Side-chain replacements in an antibody Fv against an anti-sigma factor antagonist

The target was an anti-sigma factor antagonist from Eubacteriales, possibly a single domain of it.

Target sequence: MECEYQIKGTTLRIFLPQELDHHVSARLREEADLMVETHFIRTIIFDFSGTDWMDSSGIGVILGRYKNMKLSGGHVYAVHLNERMKKIFAMSGMEHLMEEE

Starting Fv, numbered sequentially along each chain: VH: QVQLQQSGAELARPGASVKLSCKASGYDFDLYPTQWLKQRPGQGLEWIGAILPFRDLTKFTQKFKDKATLTADKSSTTAYMQLSSLASEDSAVYYCARISFFADEKDYWGQGTTLTVSS VL: QAVVTQESALTTSPGETVTLTCRSSTGAIDDLHFTNWVQEKPDHLFTGLIGGDLGRFPGVPARFSGSLIGDKAALIITGAQTEDEAIYFCALLLGTHLVFGGGTKLTVL

Folding the sequences together gives this model.
Amino acid sequence: MECEYQIKGTTLRIFLPQELDHHVSARLREEADLMVETHFIRTIIFDFSGTDWMDSSGIGVILGRYKNMKLSGGHVYAVHLNERMKKIFAMSGMEHLMEEE
Amino acid sequence: QVQLQQSGAELARPGASVKLSCKASGYDFDLYPTQWLKQRPGQGLEWIGAILPFRDLTKFTQKFKDKATLTADKSSTTAYMQLSSLASEDSAVYYCARISFFADEKDYWGQGTTLTVSS
Amino acid sequence: QAVVTQESALTTSPGETVTLTCRSSTGAIDDLHFTNWVQEKPDHLFTGLIGGDLGRFPGVPARFSGSLIGDKAALIITGAQTEDEAIYFCALLLGTHLVFGGGTKLTVL
Repeated sequence: MECEYQIKGTTLRIFLPQELDHHVSARLREEADLMVETHFIRTIIFDFSGTDWMDSSGIGVILGRYKNMKLSGGHVYAVHLNERMKKIFAMSGMEHLMEEE
Repeated sequence: QVQLQQSGAELARPGASVKLSCKASGYDFDLYPTQWLKQRPGQGLEWIGAILPFRDLTKFTQKFKDKATLTADKSSTTAYMQLSSLASEDSAVYYCARISFFADEKDYWGQGTTLTVSS
Repeated sequence: QAVVTQESALTTSPGETVTLTCRSSTGAIDDLHFTNWVQEKPDHLFTGLIGGDLGRFPGVPARFSGSLIGDKAALIITGAQTEDEAIYFCALLLGTHLVFGGGTKLTVL
């Protein structure tokens, strides 16, 4: 299970796998950070349309990318969250990242 | 290793204010909410609220919105709770914690700070 | 205003299976309530046992398990031991707040 990436201009869209666990989060951190640097990304969109589960490592990788993008004047959004993912975002203080498409 | 170290016992008079501290170490303090709880003698635990230091984002149980103020100092990795207009019902042990909702990481609890409000 | 209710006290014996329950005044407990279980030992030693995903925290003995049974949450101790004598709290995510139960004092004779 791996993330899928799409770049349009300075926007990086990340399609998350069914489970955002510790292994996926480690790869995501490494790959997303590289793409942000090499493609001068100013906006990251985390797409949860295929995601049913995540843990603390998933929360951490999203918040870490948000902190980094905010420091450089960029933006992070999360889209297509199911009800469970929305509750996790609320518990983690990330509800402001949620957007409707 | 993760640790939460709380400030020492407090004795206060009715109507005063007190500021309790919770020093975090061993993790990225900015990115995890710090939870605050109250335990009165012979009572269960009450969740007061939480602060996410990165955003200074706070949430409170309604009962505590006008009683407690939560702040954080990111440079010293220390969370603070100020309790105002103290009364006898504020006498309790207060905990800070990093409560995990997922079993991949454990909970971490401070040792507690005893507050006594006496006339 | 939501109330989370637990048995005030239970007694068991070493080797027995005991079930502690947690009930909400707001209705049936489901997986969107993220029920958490915490053990308190003297002096104010708190240890997380079961996370809101019903998983066991690292280092927690296998005899502890969490589940949803009917409209309640449950902590099951399979083969209780004398060191399991403690106070056990459940906590639920109700709306955006955590609500703790009053705690169950477990005695192991």

All structures and effects described here were predicted by computation and evaluated at the binding interface; none was measured.

(1) Light-chain T96→A altered a CDR-L3 residue that had no steady contact with the target. Predicted affinity was essentially unchanged, and the starting design remained the current lead. Alanine made no steady contact either.

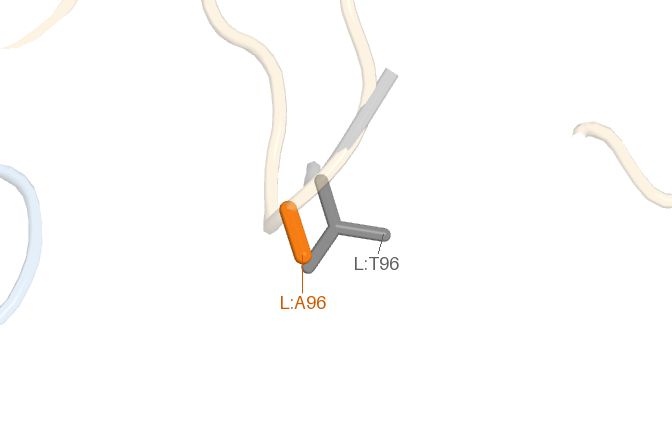
Light-chain T96→A, with the old side chain gray and the new one orange; target residues, blue in these close-ups, are too distant to appear. The close-ups each come from a single predicted structure, whose polar contacts are dashed; the description keeps to bonds found in a majority of the models.

(2) Heavy-chain F102→L + D104→S changed CDR-H3. F102 had packed against target D55, I59, I88 and M91, while D104 hydrogen-bonded to target S56 despite the like charge of nearby D55. The modelled interface deteriorated, and the pair was dropped. The variant could not be placed reliably on the target, so the loss could not be traced to particular contacts.

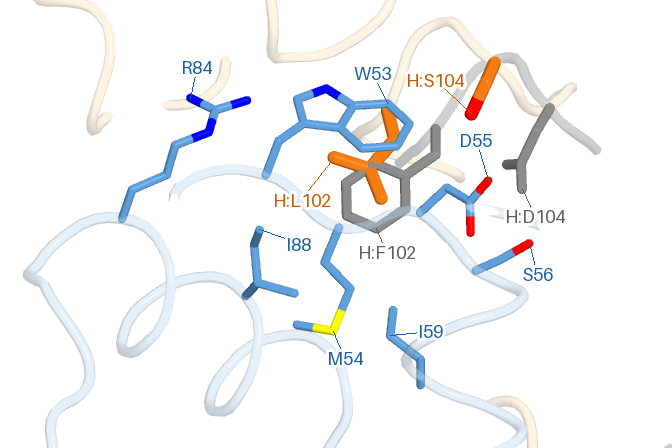
Heavy-chain F102→L + D104→S, with target D55, S56, I59 and I88.

(3) Heavy-chain F101→L replaced a ring that rested on target M91. Computed binding held level, and the replacement was not kept. Leucine touched both target I88 and M91, suggesting that an aliphatic side chain could serve this hydrophobic patch equally well.

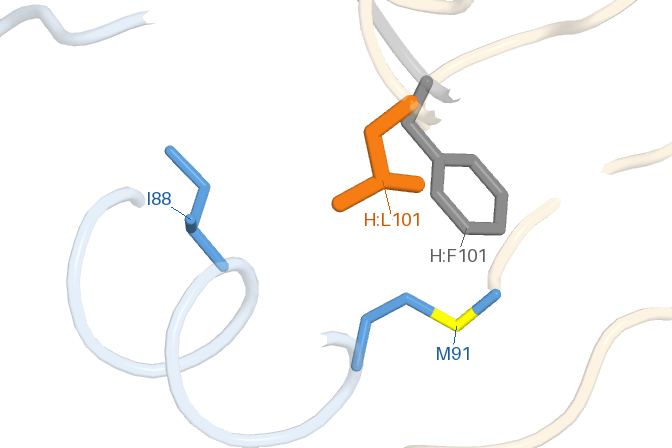
Heavy-chain F101→L, with target I88 and M91.

(4) Light-chain L93→W enlarged a CDR-L3 residue that packed against target M91. Predicted affinity rose, and this variant became the current lead. Tryptophan kept the contact, its broad ring probably covering the methionine better. Heavy-chain packing also shifted, with L31 and F54 reaching target L63 while some other CDR-H2 contacts lapsed.

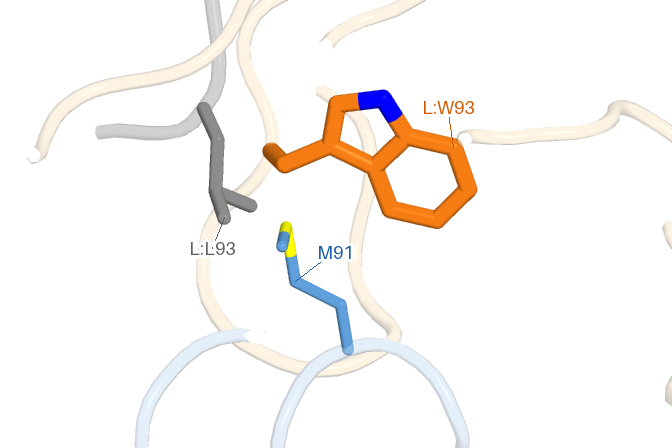
Light-chain L93→W, with target M91.

(5) Heavy-chain D56→E + F101→L combined a position lacking steady target contact with one that now touched target I88 and M91. Predicted affinity stayed about the same, and neither replacement was retained. E56 formed no lasting contact, and L101 touched only M91. Small gains and losses elsewhere may have cancelled out.

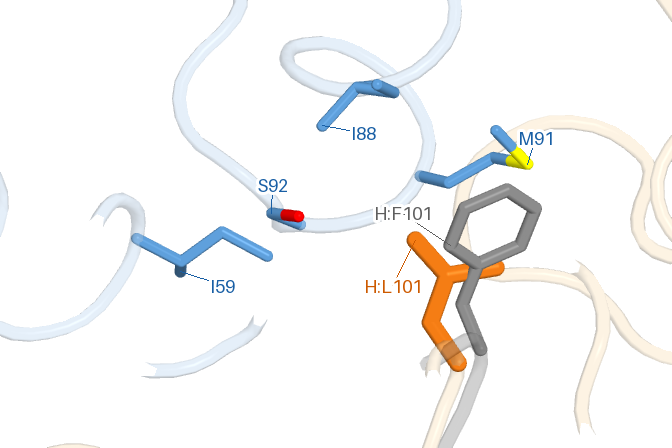
Heavy-chain F101→L, with target I59, I88, M91 and S92.

(6) Light-chain L32→D put a charge in place of a CDR-L1 leucine that lay against target R84 and K87. Computed binding went down sharply, so leucine stayed. Aspartate made a backbone hydrogen bond to K87 but no salt bridge, and heavy-chain D104 lost its bond to the target S56 backbone. The basic target residues apparently offered their hydrocarbon stems for packing, which a short carboxylate could not exploit.

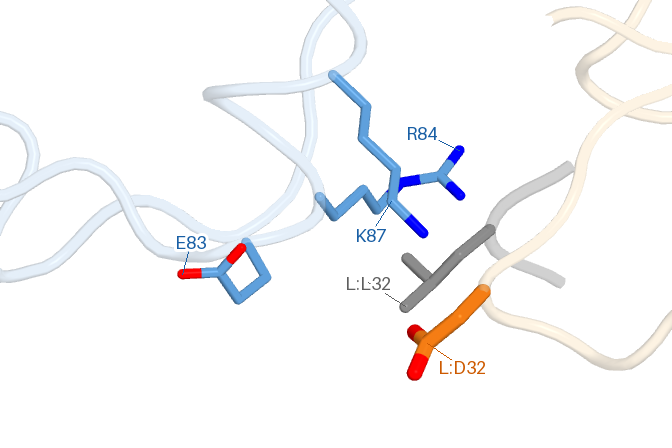
Light-chain L32→D, with target E83, R84 and K87.

(7) Heavy-chain F54→V shrank a CDR-H2 residue that contacted target L63 and G93. The modelled interface improved greatly, making this the current lead. Valine packed against target Y66 and K67 and formed a backbone hydrogen bond to K70. The smaller side chain may have let the loop settle more comfortably against this helix.

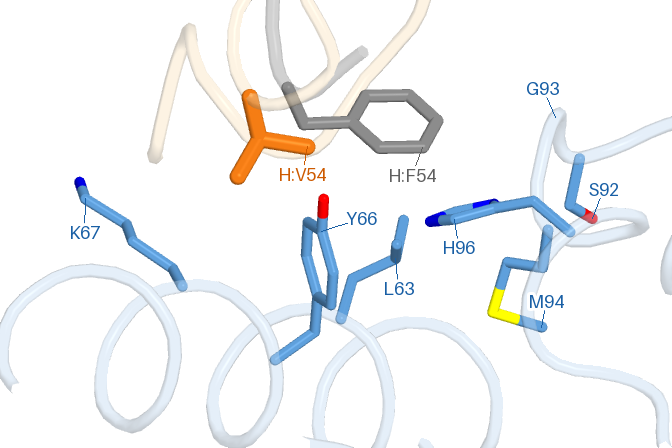
Heavy-chain F54→V, with target L63, Y66, K67 and G93.

(8) Heavy-chain R55→F + F102→L changed two loops. R55 had packed on target Y66 and H96 and hydrogen-bonded to H96 and the G93 backbone; F102 had touched target M54, D55, S56, I59 and I88. Predicted affinity was higher, and both replacements were carried forward. F55 lay among target L63, Y66, G93, M94, H96 and L97, whereas L102 retained only D55. Filling that largely hydrophobic pocket was a plausible source of the gain, although neither replacement was tested alone.

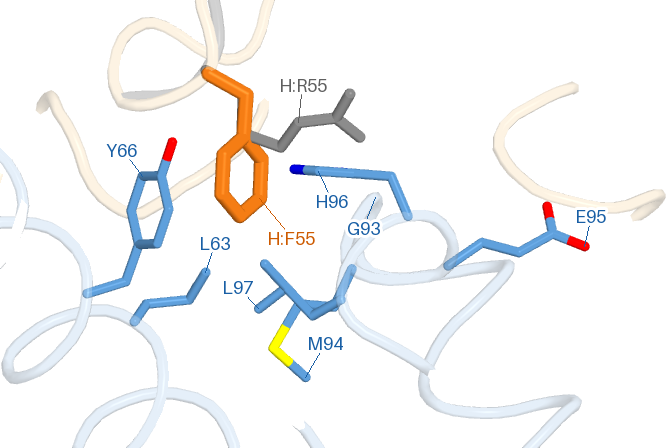
Heavy-chain R55→F, with target L63, Y66, G93, M94, H96 and L97.

(9) Heavy-chain F55→L removed the ring from that pocket. Computed binding barely moved, and the current lead kept phenylalanine. Leucine still touched target L63, Y66, G93 and H96 but not M94 or L97. Aromaticity therefore seemed dispensable, perhaps helped by a new contact between heavy-chain L57 and target G93.

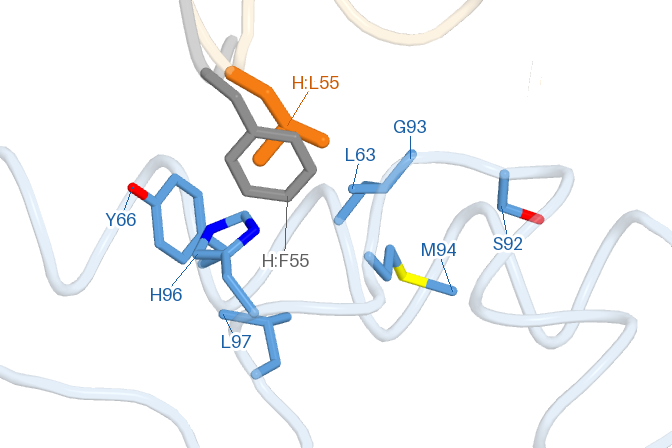
Heavy-chain F55→L, with target L63, Y66, G93, M94, H96 and L97.

(10) Heavy-chain V54→F restored the original residue where valine packed against target Y66 and K67. Predicted affinity fell, and valine was retained. Phenylalanine touched the same residues, so the contacts alone did not explain the decline, though it agreed with the preference for a compact side chain in variant 7.

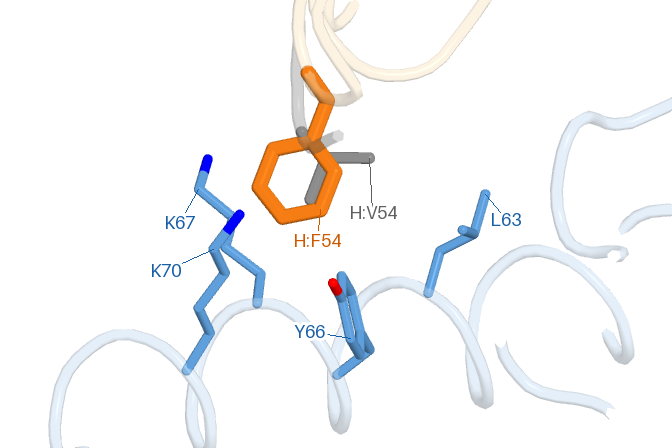
Heavy-chain V54→F, with target L63, Y66, K67 and K70.

(11) Heavy-chain F55→Y added a hydroxyl to the ring in the pocket lined by target L63, Y66, M94, H96 and L97. The modelled interface deteriorated markedly, and the variant was set aside. Tyrosine lost M94 and H96 and made no hydrogen bond to the target. The pocket probably had neither room nor a partner for the hydroxyl.

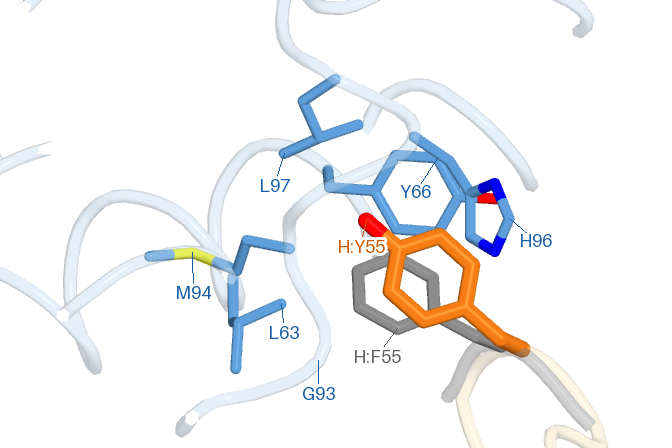
Heavy-chain F55→Y, with target L63, Y66, M94, H96 and L97.

(12) Heavy-chain S100→E altered a CDR-H3 serine that only grazed target S56. There was no appreciable change in predicted affinity, and the current lead stood. Glutamate found no steady partner, consistent with a peripheral position.

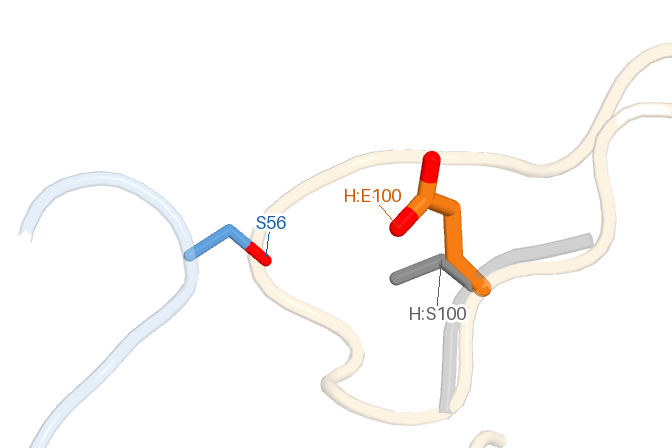
Heavy-chain S100→E, with target S56.

(13) Heavy-chain V54→T exchanged a methyl for a hydroxyl beside target Y66 and K67. Predicted affinity was much lower, and valine again stayed. Threonine kept Y66 but lost K67, and new contacts from heavy-chain L52 and L57 did not compensate. Because valine and threonine are similar in shape, the position appeared to need nonpolar character as well as small size.

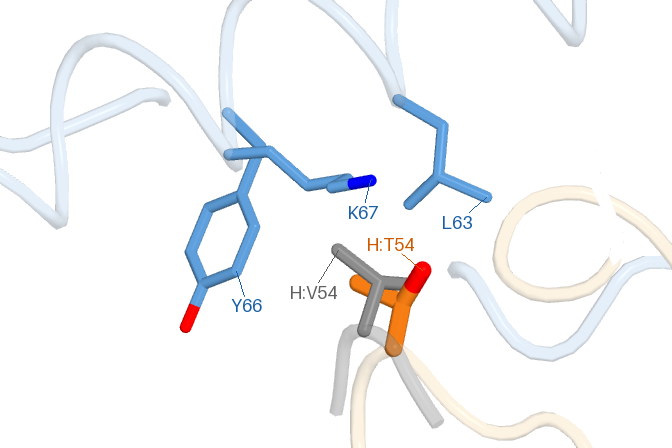
Heavy-chain V54→T, with target L63, Y66 and K67.

(14) Heavy-chain F55→W enlarged the ring that sat between target L63, Y66 and the G93–L97 stretch. Computed binding dropped steeply, and the replacement was discarded. Tryptophan kept most of the contacts but, like tyrosine, lost target H96. Together with the tolerated leucine, this suggested a pocket suited to nothing bulkier than phenylalanine.

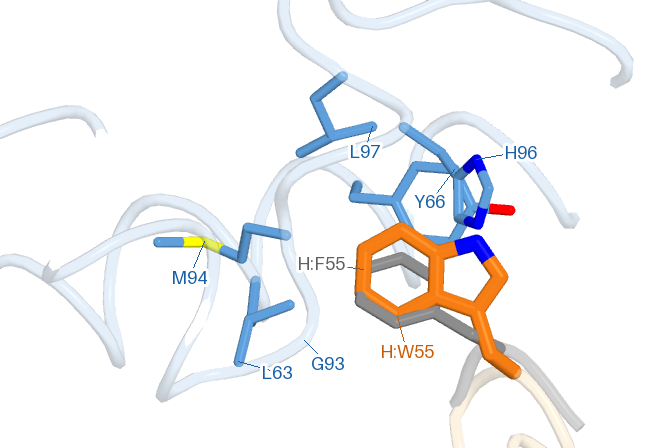
Heavy-chain F55→W, with target L63, Y66, M94, H96 and L97.

(15) Heavy-chain F101→L was made again, with the ring now touching target I59, I88, M91 and S92. Computed binding went up, and the variant became the current lead. Leucine kept only I88 and M91, but light-chain D31 gained a backbone hydrogen bond to target R84, and light-chain L32 reached target K87. Since this replacement had been neutral in variants 3 and 5, its benefit probably depended on the intervening changes, such as the neighbouring heavy-chain L102.

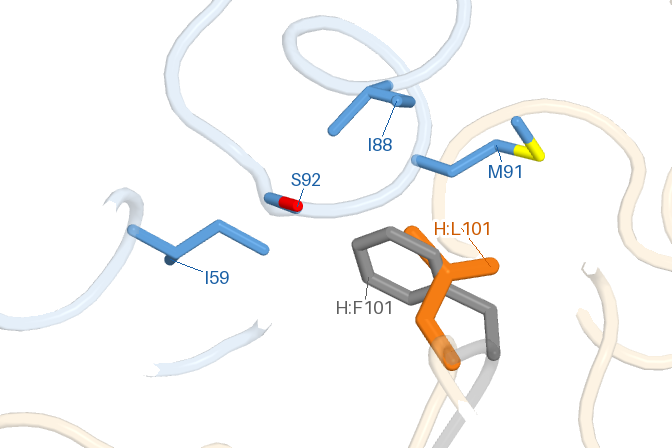
Heavy-chain F101→L, with target I59, I88, M91 and S92.

(16) Heavy-chain L52→A + light-chain L32→V shortened two leucines. The first had brushed target S92 and G93, and the second had packed against target E83, R84 and K87. Predicted affinity fell, and both leucines were kept. A52 only skimmed S92, while V32 packed on R84 alone and made a backbone hydrogen bond to K87. Heavy-chain K59 gained a salt bridge to target E95, but packing on target K67, I88 and M91 thinned. That loss may have outweighed the gain, though the replacements were not separated.

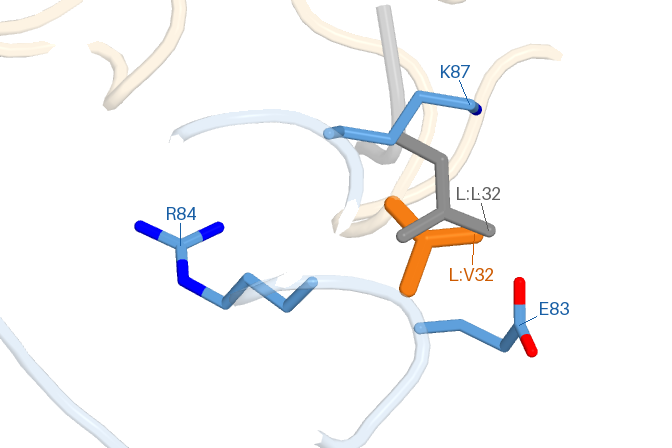
Light-chain L32→V, with target E83, R84 and K87.

(17) Heavy-chain V54→Y + light-chain F34→W enlarged the valine against target Y66 and K67 and the ring against target R84, I88 and M91. The modelled interface deteriorated severely, and the current lead was unchanged. W34 kept the same partners, whereas Y54 moved to target L63 and hydrogen-bonded to the S92 backbone. Heavy-chain D28 lost its salt bridge to target K67, and heavy-chain D30 and L31 lost their packing on it. The earlier results at position 54 made tyrosine the likelier cause, but tryptophan could not be excluded.

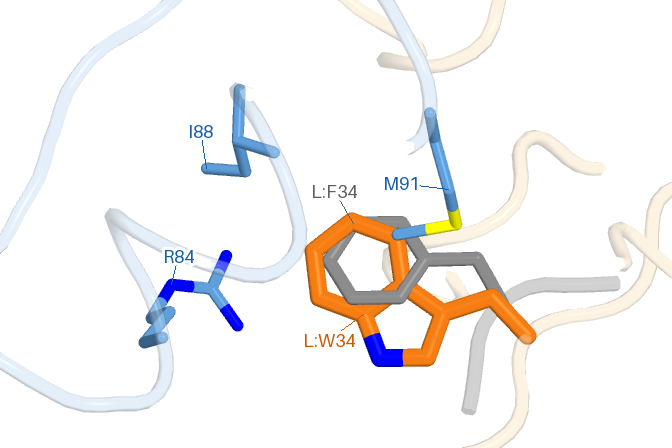
Light-chain F34→W, with target R84, I88 and M91.

The best design overall was variant 15, which carried heavy-chain F54→V + R55→F + F101→L + F102→L and light-chain L93→W. Its predicted affinity was far higher than that of the starting Fv, and its interface was modelled with confidence.

Final sequence: VH: QVQLQQSGAELARPGASVKLSCKASGYDFDLYPTQWLKQRPGQGLEWIGAILPVFDLTKFTQKFKDKATLTADKSSTTAYMQLSSLASEDSAVYYCARISLLADEKDYWGQGTTLTVSS VL: QAVVTQESALTTSPGETVTLTCRSSTGAIDDLHFTNWVQEKPDHLFTGLIGGDLGRFPGVPARFSGSLIGDKAALIITGAQTEDEAIYFCALWLGTHLVFGGGTKLTVL

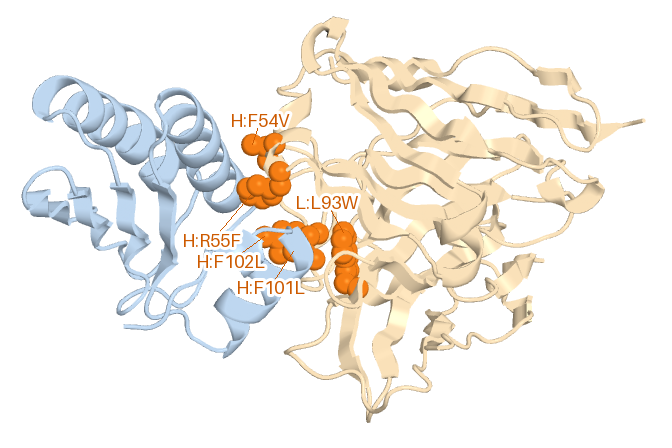
The whole final complex, with the target pale blue, the binder pale orange and the side chains that differ from the start as orange spheres.

For this target, the predictions favored closely fitting nonpolar side chains. Heavy-chain position 54 did best with a small hydrophobe, valine, against target Y66 and K67. Heavy-chain position 55 suited phenylalanine or leucine in the pocket around target L63, Y66 and H96. The target I88 and M91 patch was best covered by heavy-chain L101 with light-chain F34 and W93, and the stems of target R84 and K87 by light-chain L32. Polar contacts flanked this packing: heavy-chain D28 and D30 formed salt bridges with target K67, and heavy-chain D104 hydrogen-bonded to target S56, although none was tested alone. The predictions argued against aromatic or hydroxyl-bearing residues at heavy-chain 54, tyrosine or tryptophan at heavy-chain 55, and aspartate at light-chain 32.